# Nanobody edits against a TriTu family immunity protein

The binder covers a patch of strands and adjoining loops on a TriTu family immunity protein from Lysinibacillus, where aliphatic side chains lie among charged ones.

Target sequence: MQESENILKDFEEWFVTVGKSSLKSPSAFDIEHILRPNGNHYYCLKIDFESNNSIARLTLWGEKSVYLEAIDLKNDKNFINENYFFSDLKELINKVLQFIKQLNDKDKMRKQSSLK

Starting nanobody (VHH): EVQLLESGGGLVQPGGSLRLSCAASGRTFSIKLMGWFRQAPGKGREFVATIRSRGDHTYYGDSVKGRFTISRDNSKNTAYLQMNSLRAEDTAVYYCAAGVDPLRSVADESGYDYWGQGTQVTVSS

All structures here are computed, so every effect on binding is a prediction and not a measurement. Residues are numbered sequentially along each chain, not by an antibody scheme. Each variant edits the parent, the best binder so far.

At the start, the binder's CDR2 loop rests on target I55, L73 and D76. Its CDR3 loop lies across the strands, where binder D101 forms a salt bridge with target R57.

## 1. R52->N + L103->V + S105->G

In CDR2, R52 contacts target I55 and L73 and forms a salt bridge with D76. In CDR3, L103 covers target I55, A56, R57, E69 and I71, while S105 grazes target D76. The calculation strongly disfavors the variant. No reliable pose emerges, perhaps because asparagine gives up the charge and valine has less reach than leucine.

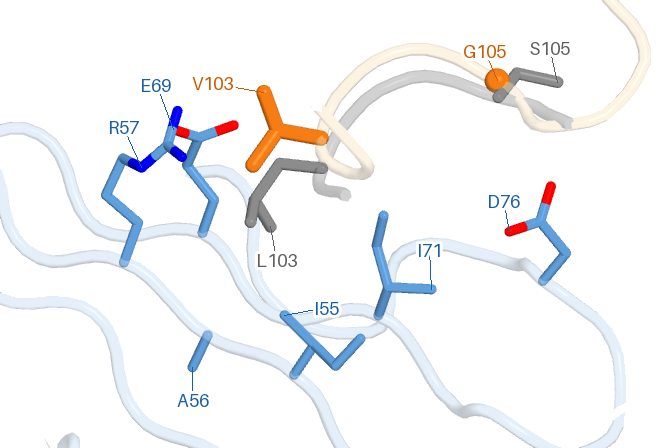
L103->V + S105->G overlaid on the parent's pose near target I55, I71 and D76, with old side chains gray, new ones orange and target residues blue. Throughout, dashed lines are the polar contacts of just the one model drawn; the discussion ignores those that don't recur across predictions.

## 2. R52->F + Y59->N + S105->H

Alongside R52 and S105, this variant changes CDR2's Y59, which leans on target L73 and D76 and hydrogen-bonds to the L73 backbone. It comes out far behind in the prediction. The binder's placement is uncertain, and losing both the arginine's charge and the tyrosine's ring is a plausible cause.

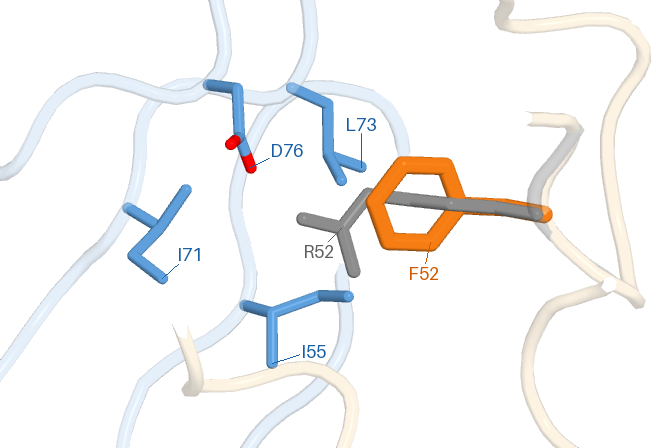
R52->F overlaid on the parent's pose, with target I55, L73 and D76.

## 3. L103->M

Binder L103 sits on the strand surface formed by target I55, A56, R57, E69 and I71. The modelled interface improves, and this variant becomes the parent. Methionine touches the same residues, so the contacts alone do not explain the gain. Its flexible, unbranched chain may follow the surface more closely.

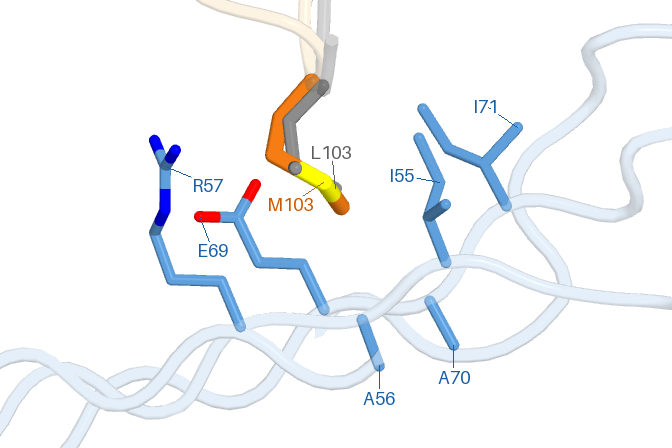
L103->M against target I55, R57, E69 and I71.

## 4. M103->W

Tryptophan replaces the methionine lying over target I55, I71 and their neighbors. The edit is heavily disfavored by the calculation. The binder finds no dependable position, which suggests that the site cannot accommodate a rigid double ring, however hydrophobic.

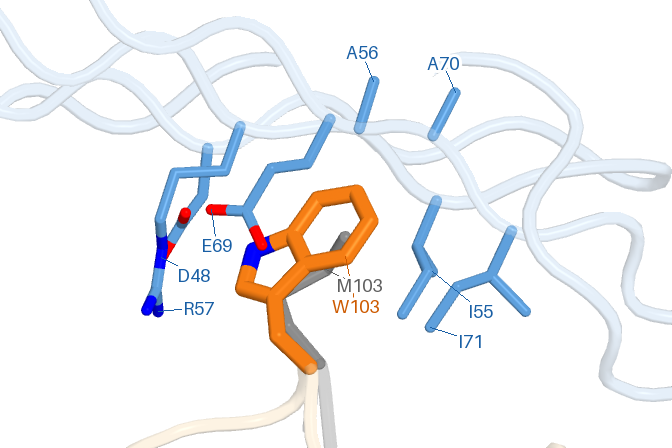
M103->W with target D48, I55, R57 and I71.

## 5. H57->N + V106->I

Binder H57, in CDR2, touches target L73. V106, in CDR3, rests against target D76 and hydrogen-bonds to it through its own backbone. The prediction puts this pair far behind the parent. Without a trustworthy pose, neither the lost ring nor the added bulk can be singled out.

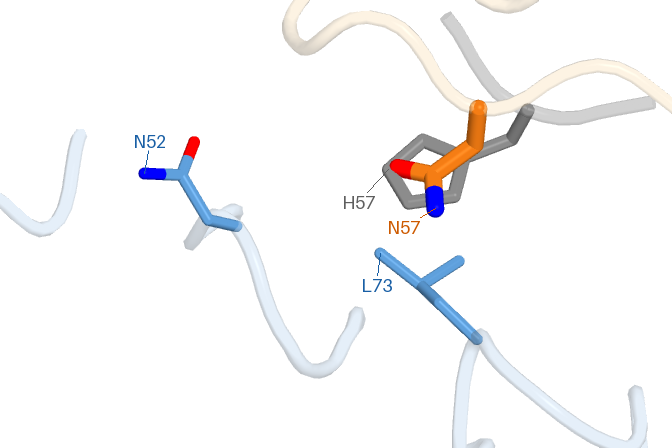
H57->N beside target N52 and L73.

## 6. P102->R + V106->I

CDR3's P102 only brushes target I55, R57 and I71, while V106 holds target D76. The modelled interface deteriorates sharply. Binder R102 gains salt bridges to target D30, D48 and E50, but I106 touches target D76 without the backbone hydrogen bond. Removing proline's rigidity or enlarging the valine may shift the loop, at a cost the new charge pairs do not repay.

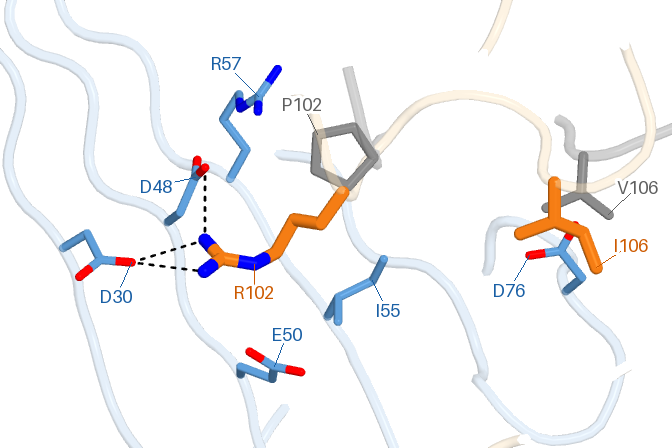
P102->R + V106->I with target D30, D48, E50 and D76.

## 7. R54->M + S105->G

R54, in CDR2, forms a salt bridge with target E50, and S105 skims target D76. This variant comes out behind in the prediction. M54 still meets target E50 but has no charge to pair with it, and G105 remains marginal. The lost salt bridge or a looser CDR3 could be responsible.

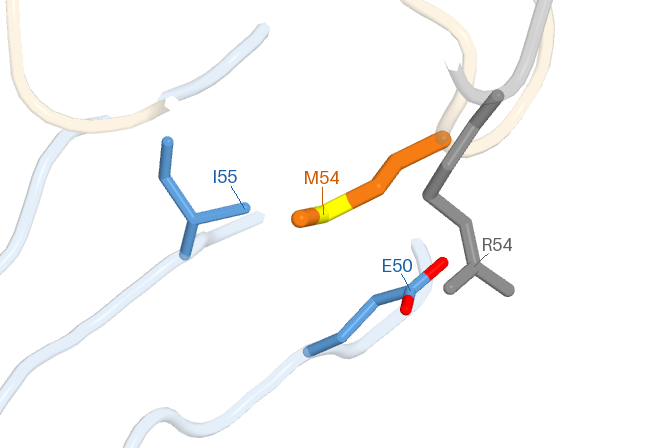
R54->M near target E50 and I55.

## 8. R52->K + Y59->V + V106->K

The original residues all contact target D76, and R52 and Y59 also reach target L73. The calculation disfavors the combination by a wide margin. No convincing bound arrangement results, so positive charge near target D76 seems a poor substitute for the parent's particular shapes and hydrogen bonds.

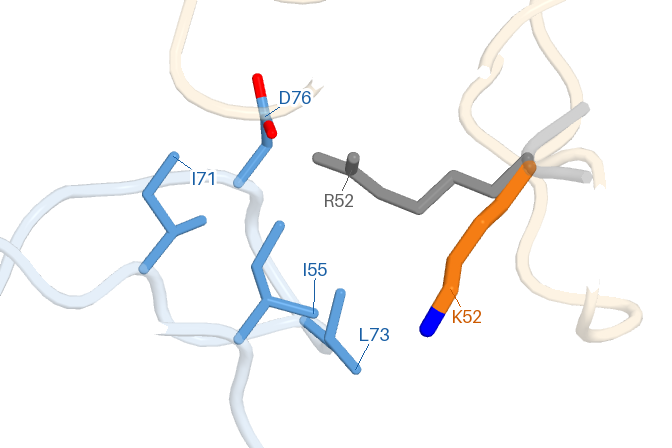
R52->K overlaid on the parent's pose, with target I55, L73 and D76.

## 9. R54->V + S105->P

The edits replace the arginine paired with target E50 and the serine at the edge of target D76. The variant comes out ahead in the prediction, and both edits join M103 in the parent. V54 contacts target E50 and I55, while P105 still only grazes target D76. Valine may add compact nonpolar contact and proline may steady CDR3, but their shares cannot be separated.

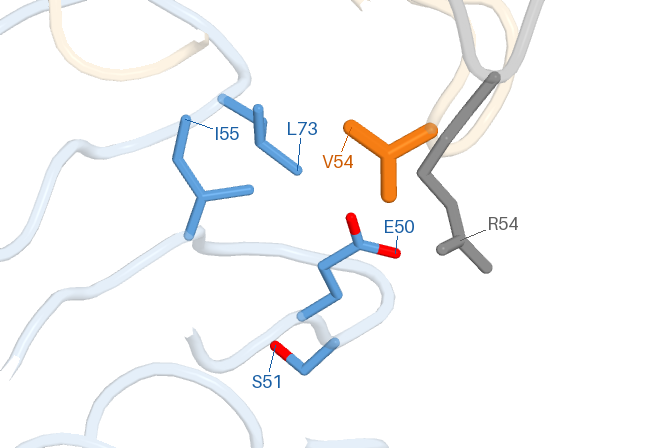
R54->V among target E50, S51, I55 and L73.

## 10. M103->F + P105->S

M103 covers the target's strands, and P105 lightly touches target D76. A large deterioration of the modelled interface follows. F103 reaches the same residues as methionine, but S105 makes no lasting contact and binder V106 loses its hydrogen bond to target D76. The stiff ring, the loss of proline or both may displace CDR3.

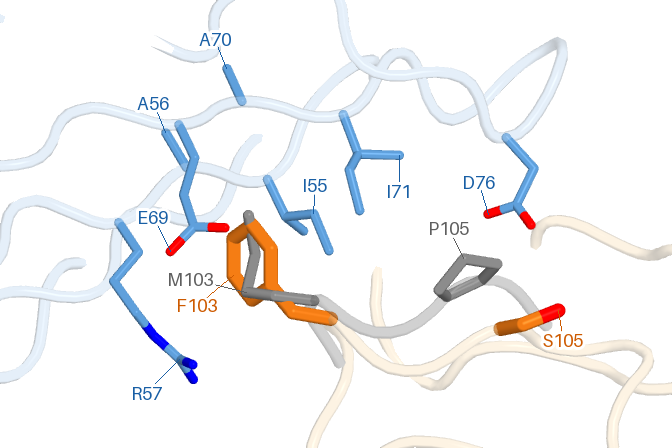
M103->F + P105->S with target I55, R57, I71 and D76.

## 11. Y59->E + V106->I

In the parent, Y59 hydrogen-bonds to the target's L73 backbone, and V106 to target D76. This pair is strongly disfavored by the calculation. E59 has no stable contact, and I106 stays against target D76 without the hydrogen bond. Glutamate lacks the ring and may also be repelled by that aspartate.

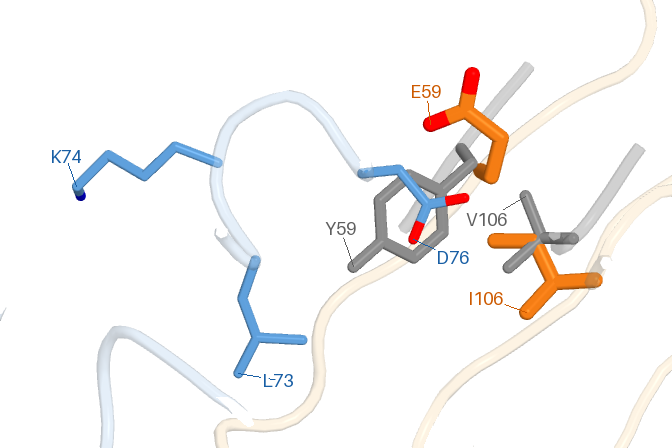
Y59->E + V106->I near target L73, K74 and D76.

## 12. V54->R + M103->L + V106->I

V54 touches target E50 and I55, M103 spans the target's strands, and V106 engages target D76. The variant falls far behind in the prediction. R54 now hydrogen-bonds to the backbone of target P26 and S51 without regaining its salt bridge. L103 lacks methionine's contact with target A56, and I106 again lacks the bond to target D76. That recurring loss casts suspicion on V106->I, although the reversions may contribute.

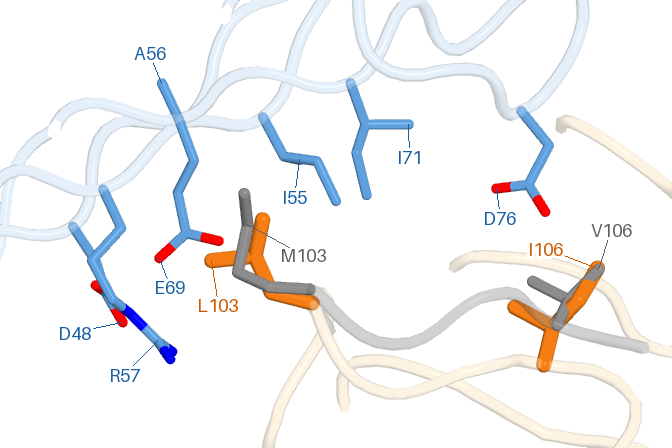
M103->L + V106->I with target I55, A56, I71 and D76.

## 13. Y59->V

This edit alone replaces the tyrosine that lies on target L73 and D76 and bonds to the L73 backbone. The modelled interface deteriorates greatly. V59 scarcely reaches target D76, and the unedited binder V106 loses both its contact and its hydrogen bond there. The tyrosine therefore appears to support CDR3's position as well as making its own contacts.

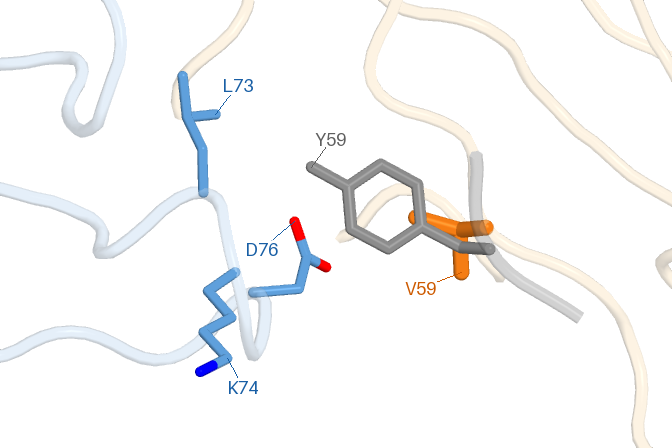
Y59->V beside target L73, K74 and D76.

## 14. Y59->S + V106->L

Y59 and V106 both rest on target D76, and the tyrosine also holds target L73. The calculation disfavors this variant. S59 keeps only a faint contact with target D76, which L106 touches without the backbone hydrogen bond. Serine has a hydroxyl but is probably too short to place it where tyrosine does.

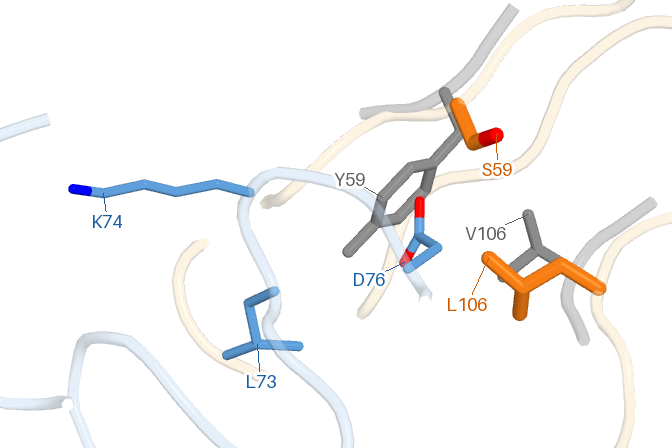
Y59->S + V106->L with target L73, K74 and D76.

## 15. F29->S + H57->Y + P105->L

F29, in CDR1, has no consistent target contact, H57 touches target L73, and P105 grazes target D76. The variant is favored by the calculation and becomes the parent. Binder Y57 contacts target L73 and K74 and hydrogen-bonds to the backbone of target N52. L105 lies against target I71, D76 and K77, while S29 stays off the interface. Elsewhere, binder M103 gains target A70 and binder R52 leaves target L73. The longer reach of Y57 and L105 is a likely reason for the gain, though neither is tested alone.

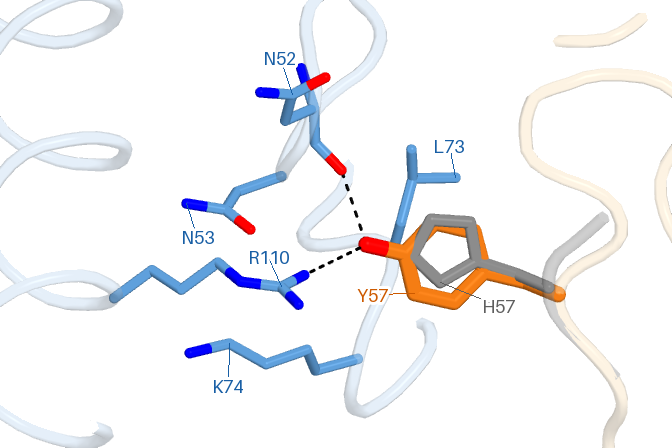
H57->Y among target N52, N53, L73 and K74.

## The best design

Variant 15 is the best overall and comes out far ahead of the starting nanobody in the prediction, with a confidently modelled interface. It carries F29->S + R54->V + H57->Y + L103->M + S105->L.

Final sequence: EVQLLESGGGLVQPGGSLRLSCAASGRTSSIKLMGWFRQAPGKGREFVATIRSVGDYTYYGDSVKGRFTISRDNSKNTAYLQMNSLRAEDTAVYYCAAGVDPMRLVADESGYDYWGQGTQVTVSS

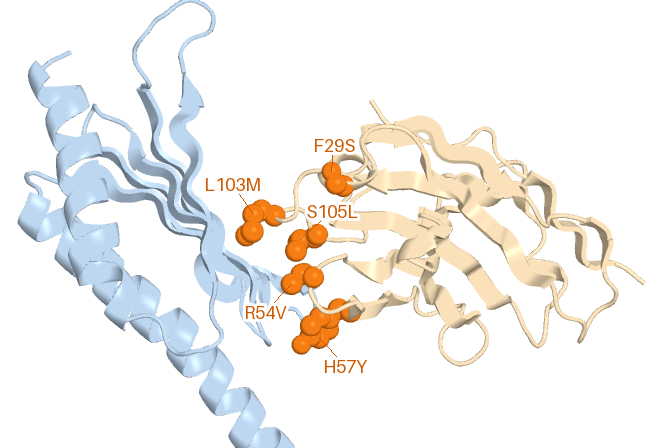
The final complex, with the target pale blue, the binder pale orange and side chains that differ from the start as orange spheres.

## What this target wants from a binder

The predictions favor a flexible hydrophobic side chain at binder position 103, over target I55 and I71, with methionine the best of those tried. They also favor tyrosine at binder position 59, reaching the target's L73 backbone. Single edits support both preferences.

Target D76 is a shared anchor, met by the binder's R52 salt bridge, Y59 side chain and V106 backbone. Binder D101 keeps its salt bridge to target R57, although no variant tests it. Around this core, combined edits favor a compact valine at binder position 54, a hydrogen-bonding tyrosine at 57 and a leucine at 105.

The predictions argue against aromatic bulk at binder position 103 and short or acidic side chains at 59. Every variant that replaces R52 or V106 falls behind, though always alongside other edits. Extra salt bridges do not ensure better predicted binding: the favored designs refine nonpolar contact while keeping the hydrogen bonds to target L73 and D76.